# Reshaping a nanobody against 7,8-dihydroneopterin aldolase

Our target is 7,8-dihydroneopterin aldolase from an Oscillospiraceae bacterium.

Target sequence: MEECETMTSDRIIIKGLEIFAHHGVLPEEKRDGQYFYLDIELSVDLSAASVSDELGDTINYDEVCRIAGEVMTASVYDLIEKAAGEVCTALLKAFPTVEQVDLTLRKPSAPVCRKVDYAAVRLVRGRI

Starting nanobody, numbered sequentially along its chain: QVQLVESGGGSVQAGGSLRLSCAASGYDVILMPIGWFRQAPGKEREGVAALFGLTDKTYYADSVKGRFTVSLDNAKNTVYLQMNSLKPEDTALYYCAARTRLGRLNVDEGSYDYWGQGTQVTVSA

Here is the predicted structure of the unmutated complex.
Amino acid sequence: MEECETMTSDRIIIKGLEIFAHHGVLPEEKRDGQYFYLDIELSVDLSAASVSDELGDTINYDEVCRIAGEVMTASVYDLIEKAAGEVCTALLKAFPTVEQVDLTLRKPSAPVCRKVDYAAVRLVRGRI
Amino acid sequence: QVQLVESGGGSVQAGGSLRLSCAASGYDVILMPIGWFRQAPGKEREGVAALFGLTDKTYYADSVKGRFTVSLDNAKNTVYLQMNSLKPEDTALYYCAARTRLGRLNVDEGSYDYWGQGTQVTVSA
């Protein structure tokens, strides 16, 4: 007996989306801002678009970038966990055919007490 | 191109209520920030309220906080401005506008790219 339906292995991938935003707990972070980077993988069935060559059969990755940017900049959050969660929720709302969002938000200028290349969070969100 | 059409304006006595609608076509209104603006005769256009449907965040000008509420109906692709406890100084031509530029949610008209034609609200003393 088959268990449950499997999630597609197809992915739309956006790597290194650069966004200037003001997330952080420190007053100077909220005032001055810094660059954040998103890596986004969308689980979505691409079988139709891969045959039809129709833009309407896939997700417009320019729109993914625009929406992610709007969500990252429209509000200021203390935690990158919250900002990342908002982007995931927004992408699932915006693109009904997406089954899962796998998103990493990198903060290279995170104010930590030791030298790091960046601090980051990775969220994986599905519709259930 | 997104197109915006306001409706629901009219005349009402002070203390009354009206609900304005901003019906959008050509793009889903939930996907971008929507602002409400107003212009009284002989005055500059001023921001009233804004909403970003994907985050459910709102912004209100101080002059309308507690009296006006912005909301969105995604099924109708429409944003609403519920105006309660209306005052004569709320008399104006009301516009909705959509933003495609990045930035904090605001009511700075320079941030908004697409505009409706406006609906008149008149509040008598």

Every structure and binding outcome here comes from computation, and none has been measured.

## Along the target's helices

We begin in the binder's CDR3 with p.Thr100Trp, replacing a threonine that only grazes the target's Glu70. When this change is applied, predicted binding stays about the same. The tryptophan rests against the target's Arg66, apparently adding little, so the starting design remains our reference, the best so far.

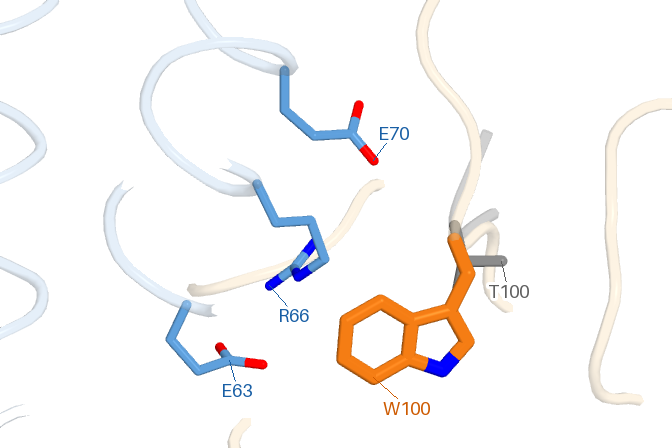
The change p.Thr100Trp near target Glu63, Arg66 and Glu70, with the old side chain gray, the new one orange and target residues blue. Dashes in these pictures mark polar contacts in a single prediction; a bond that most other predictions lack is treated as absent in the text.

Next comes p.Phe52Ser in CDR2, where the phenylalanine lies across the target's Glu70, Val71 and Ala74. With serine in place, predicted binding falls sharply. The model cannot place the nanobody reliably, probably because a small polar group cannot cover this largely nonpolar patch. We keep Phe52.

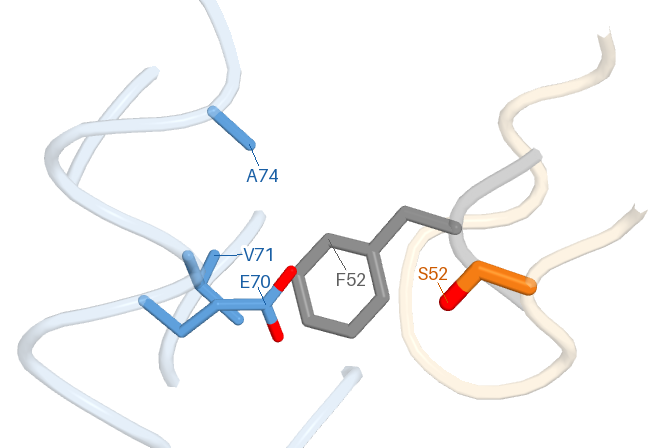
The change p.Phe52Ser beside target Glu70, Val71 and Ala74.

Now we combine p.Tyr27Asp and p.Met32Tyr in CDR1 with p.Leu105Phe in CDR3. Tyr27 hydrogen-bonds to the target's Glu63 and Arg66, Met32 brushes Arg66, and Leu105 shares a backbone hydrogen bond with target Ala74. The computed verdict is greatly reduced binding. Tyr32 and Phe105 find packing, but Asp27 loses touch, and backbone bonds to target Thr73, Ala74 and Lys93 disappear. A short acid near Glu63 is a plausible culprit, though we cannot separate the changes. None is kept.

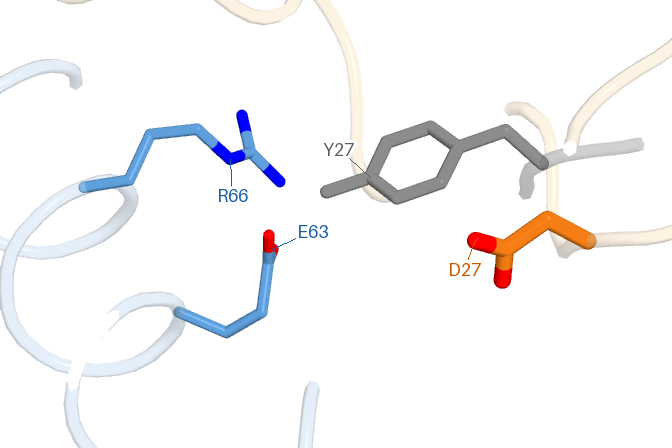
The change p.Tyr27Asp beside target Glu63 and Arg66.

Also in CDR1 is p.Leu31Lys. The leucine touches the target's Ala94, and its backbone bonds to target Arg66. When this change is applied, contact with the target should strengthen. The lysine forms a salt bridge with Glu63, packs against Ile67 and Ala94, and bonds to the Ala94 backbone. Binder Ile30 also reaches target Lys93, although Leu54 loses its backbone bond there. Lysine likely suits the spot because its hydrocarbon stem preserves packing while its charged tip reaches an acid. This becomes the reference.

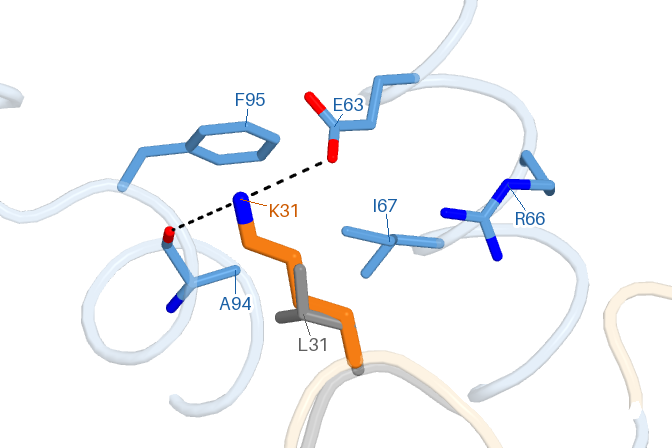
The change p.Leu31Lys among target Glu63, Arg66, Ile67, Ala94 and Phe95.

Back in CDR3, we try p.Thr100Trp, p.Leu102Met and p.Leu105Phe together. On the target, Thr100 skims Arg66 and Glu70, Leu102 covers Gly69 and Glu70, and Leu105 bonds to the Ala74 backbone. With these in place, modelled binding stays roughly level. Trp100 and Phe105 add packing on Arg66 and Ala74, while Met102 retains only Gly69. Gains and losses may cancel, and the reference stands.

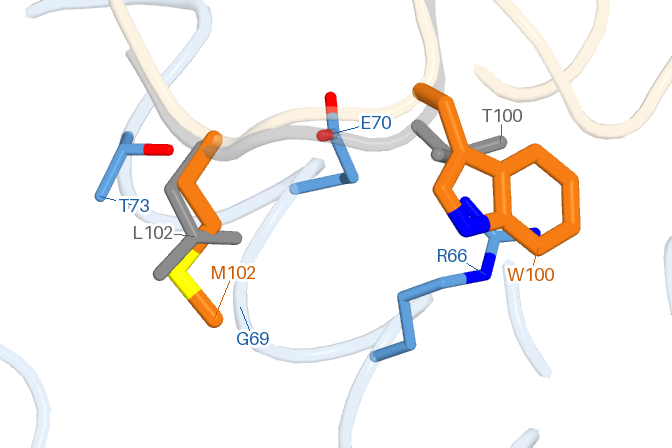
The changes p.Leu102Met and p.Thr100Trp near target Arg66, Gly69, Glu70 and Thr73.

## The nonpolar patches and their surroundings

Consider p.Leu54Ile in CDR2. This leucine nestles among the target's Ile67, Ala90, Lys93 and Ala94. The predicted verdict is much weaker binding. Isoleucine gains a backbone bond to Lys93 but misses Ile67. Farther off, binder Phe52 and Leu105 lose their contacts with target Ala74, and Arg104 leaves target Val76. Branching closer to the backbone may shift how the whole nanobody sits, so Leu54 stays.

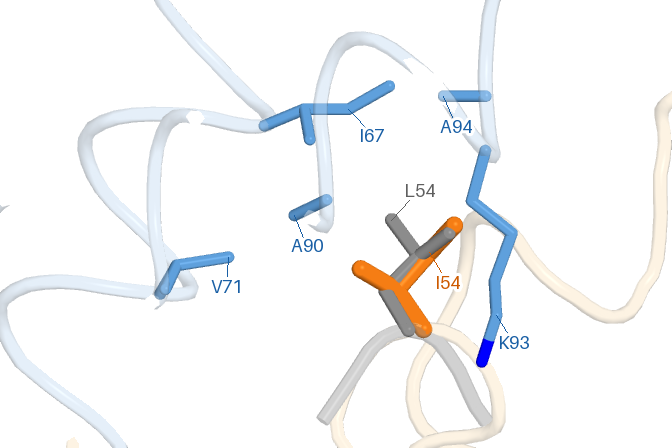
The change p.Leu54Ile among target Ile67, Val71, Ala90, Lys93 and Ala94.

The next round joins p.Asp56Tyr in CDR2 with p.Arg101Gln and p.Gly103Pro in CDR3. Asp56 forms a salt bridge with the target's Lys93, Arg101 hardly meets target Glu70, and the Gly103 backbone bonds to target Thr73. When these are applied, contact with the target should weaken greatly. No dependable pose emerges. Losing the charge pair could be responsible, as could proline, which stiffens the loop and lacks a backbone hydrogen to donate. We discard the set.

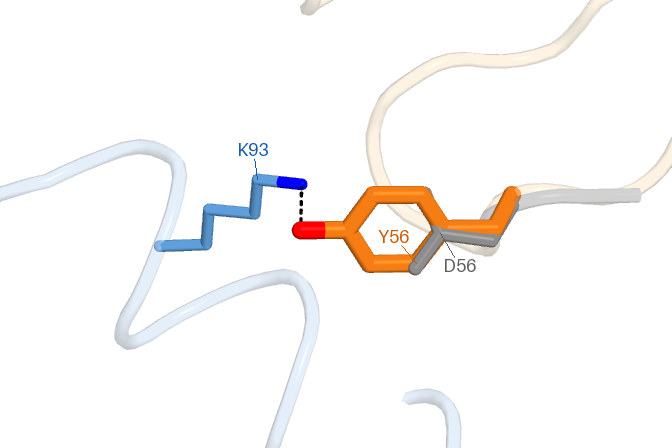
The change p.Asp56Tyr beside target Lys93.

With p.Phe52Arg we revisit the ring covering the target's Glu70, Val71 and Ala74. With arginine in place, expected binding drops steeply. The complex has no trustworthy arrangement, despite the acid nearby. Taken with serine, this suggests the patch needs a nonpolar face, and Phe52 remains.

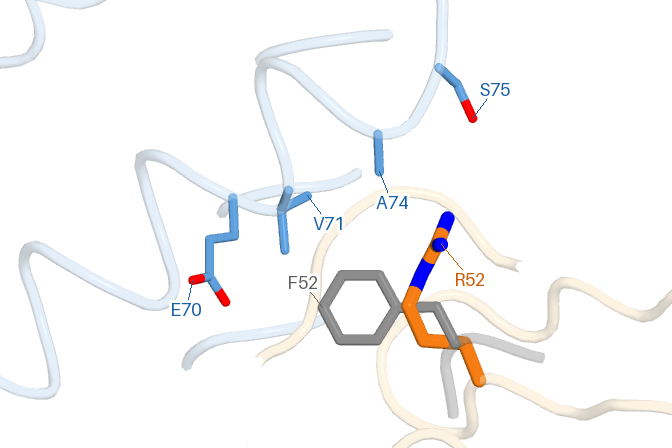
The change p.Phe52Arg near target Glu70, Val71, Ala74 and Ser75.

Farther along CDR3, p.Glu109Pro replaces a residue with no lasting target contact. The computed verdict is essentially unchanged binding. Proline makes no lasting contact either, which probably explains the tolerance. We stay with the reference.

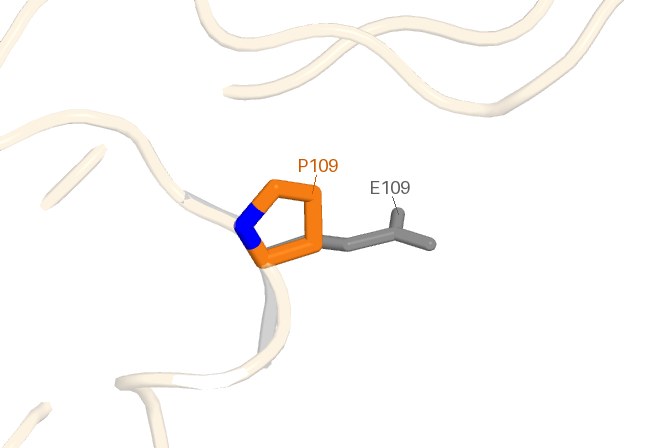
The change p.Glu109Pro, with no target residue close enough to be drawn.

Now p.Lys31Glu, p.Phe52Trp and p.Gly103Arg span all three binding loops. On the target, Lys31 pairs with Glu63, Phe52 covers the Val71 patch, and Gly103 bonds to Thr73. When these are applied, contact with the target should weaken severely. The model finds no convincing pose. Glu31 would face a like charge, and the two bulkier residues might crowd the interface, but we cannot apportion blame. All are dropped.

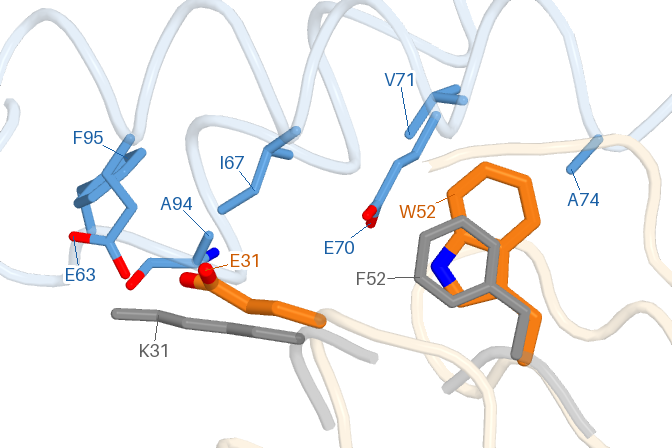
The changes p.Lys31Glu and p.Phe52Trp, laid onto the earlier design's pose, near target Glu63, Ile67, Glu70, Val71, Ala74, Ala94 and Phe95.

## CDR3 and the neighboring loops

Here we alter a consecutive stretch with p.Leu102Tyr, p.Gly103Tyr and p.Arg104Asn. Leu102 covers the target's Gly69 and Glu70, and Gly103 bonds to target Thr73. Arg104 bonds to the backbones of target Lys30 and Thr73 and leans on Val76. With these in place, predicted binding falls a long way. The tyrosines make only glancing contact, and Asn104 makes none that lasts. Binder Thr100 gains a backbone bond to target Arg66, but Phe52 and Leu105 lose hold of Ala74. The stretch seemingly no longer lies snugly along the helix, and we leave it as it was.

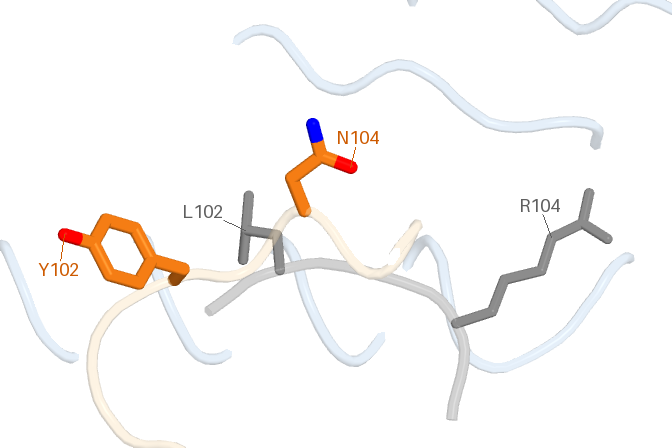
The changes p.Leu102Tyr and p.Arg104Asn, with the old binder laid onto the new pose and no target residue close enough to be drawn.

Next, p.Thr55Ile in CDR2 joins p.Thr100Trp and p.Leu105Phe. On the target, Thr55 touches Val71, Thr100 skims Arg66 and Glu70, and Leu105 bonds to the Ala74 backbone. The predicted verdict is improved binding. Ile55 still meets Val71, Trp100 packs on Arg66, and Phe105 adds packing on Ala74 while keeping the backbone bond. Binder Lys57 also gains a hydrogen bond to target Ser75. Isoleucine may be a better partner for the nonpolar valine, but it is never tested alone, so credit belongs to the set. All three enter the reference.

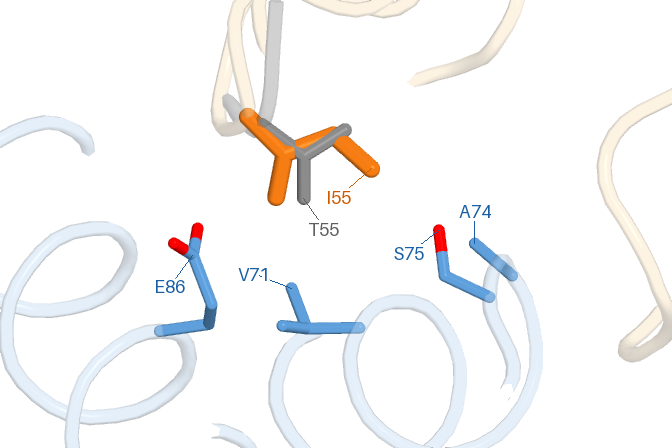
The change p.Thr55Ile near target Val71, Ala74, Ser75 and Glu86.

Now we take p.Leu102Met by itself, replacing the leucine over the target's Gly69 and Glu70. When it is applied, contact with the target should persist much as before. Methionine keeps both partners and also reaches Thr73. The two nonpolar side chains seem interchangeable here, and the reference is unchanged.

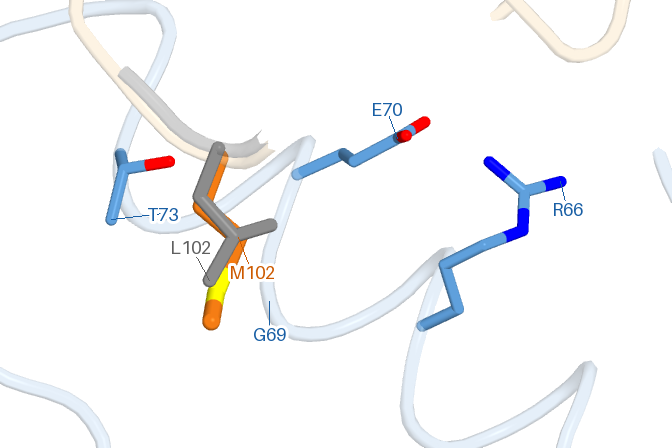
The change p.Leu102Met near target Arg66, Gly69, Glu70 and Thr73.

We then combine p.Arg99Ala, p.Leu102Met and p.Val107Ile, all in CDR3. Arg99 paired with the target's Glu70 in the starting design, but now, like Val107, has no stable contact. Leu102 still covers Gly69 and Glu70. With these in place, predicted binding rises. Neither Ala99 nor Ile107 holds the target, yet the backbones of Met102 and Gly103 now bond to Glu70, with Gly103 giving up Thr73. The Trp100 backbone also bonds to target Arg66. Since methionine alone made little difference, the combination may let the loop settle differently. This is our new reference.

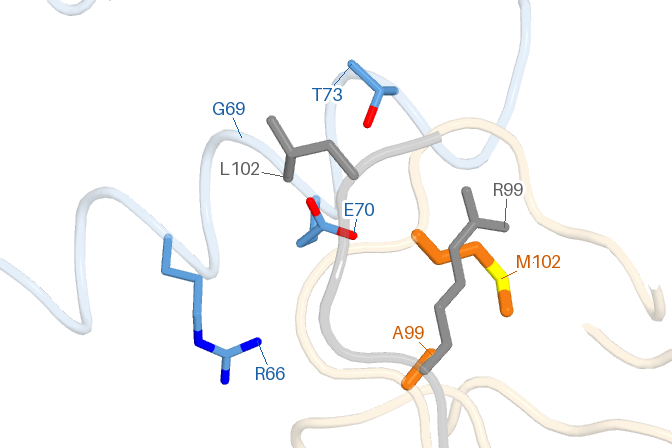
The changes p.Leu102Met and p.Arg99Ala near target Arg66, Gly69, Glu70 and Thr73.

Another round brings together p.Tyr27Trp, p.Ile55Lys and p.Trp100Tyr. On the target, Tyr27 packs against and bonds to Glu63 and Arg66, Ile55 touches Val71, and Trp100 holds Arg66 through packing and a backbone bond. The computed verdict is far poorer binding. No reliable pose remains to explain why, though losing the Tyr27 hydroxyl or putting a charge against Val71 could each hurt. We keep the reference.

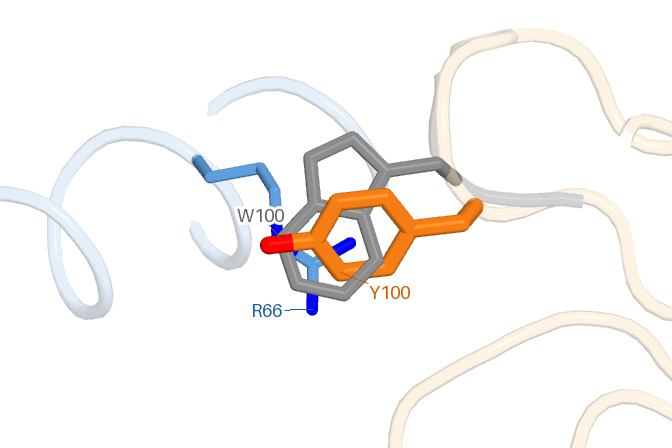
The change p.Trp100Tyr, laid onto the earlier design's pose, beside target Arg66.

## The whole interface

The best design carries p.Leu31Lys, p.Thr55Ile, p.Arg99Ala, p.Thr100Trp, p.Leu102Met, p.Leu105Phe and p.Val107Ile. It is predicted to bind far better than the start, with a confidently modelled interface.

Final sequence: QVQLVESGGGSVQAGGSLRLSCAASGYDVIKMPIGWFRQAPGKEREGVAALFGLIDKTYYADSVKGRFTVSLDNAKNTVYLQMNSLKPEDTALYYCAAAWRMGRFNIDEGSYDYWGQGTQVTVSA

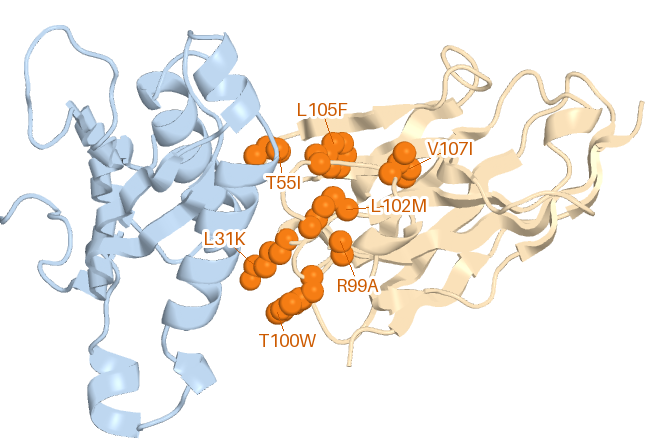
The whole final complex, with the target pale blue, the binder pale orange and side chains that differ from the start as orange spheres.

So what does this target want? The predictions favor a nonpolar center in CDR2: phenylalanine at 52 over target Val71 and Ala74, and leucine at 54 between target Ile67 and Ala94. Around it they favor complementary polar groups, most clearly Lys31 against target Glu63. The best design also keeps Tyr27 bonding to target Glu63 and Arg66, and Asp56 pairing with target Lys93.

In CDR3, they favor a backbone that hydrogen-bonds along target Arg66, Glu70, Thr73 and Ala74, with leucine or methionine at 102 and with Gly103 and Arg104 retained. Ile55, Trp100 and Phe105 help as a group, as do Ala99, Met102 and Ile107.

The predictions argue against serine or arginine at binder position 52, and against even isoleucine at 54. With less certainty, since these come only in combinations, they discourage acids at 27 or 31, lysine at 55, removing Asp56, and proline or bulky side chains at 103.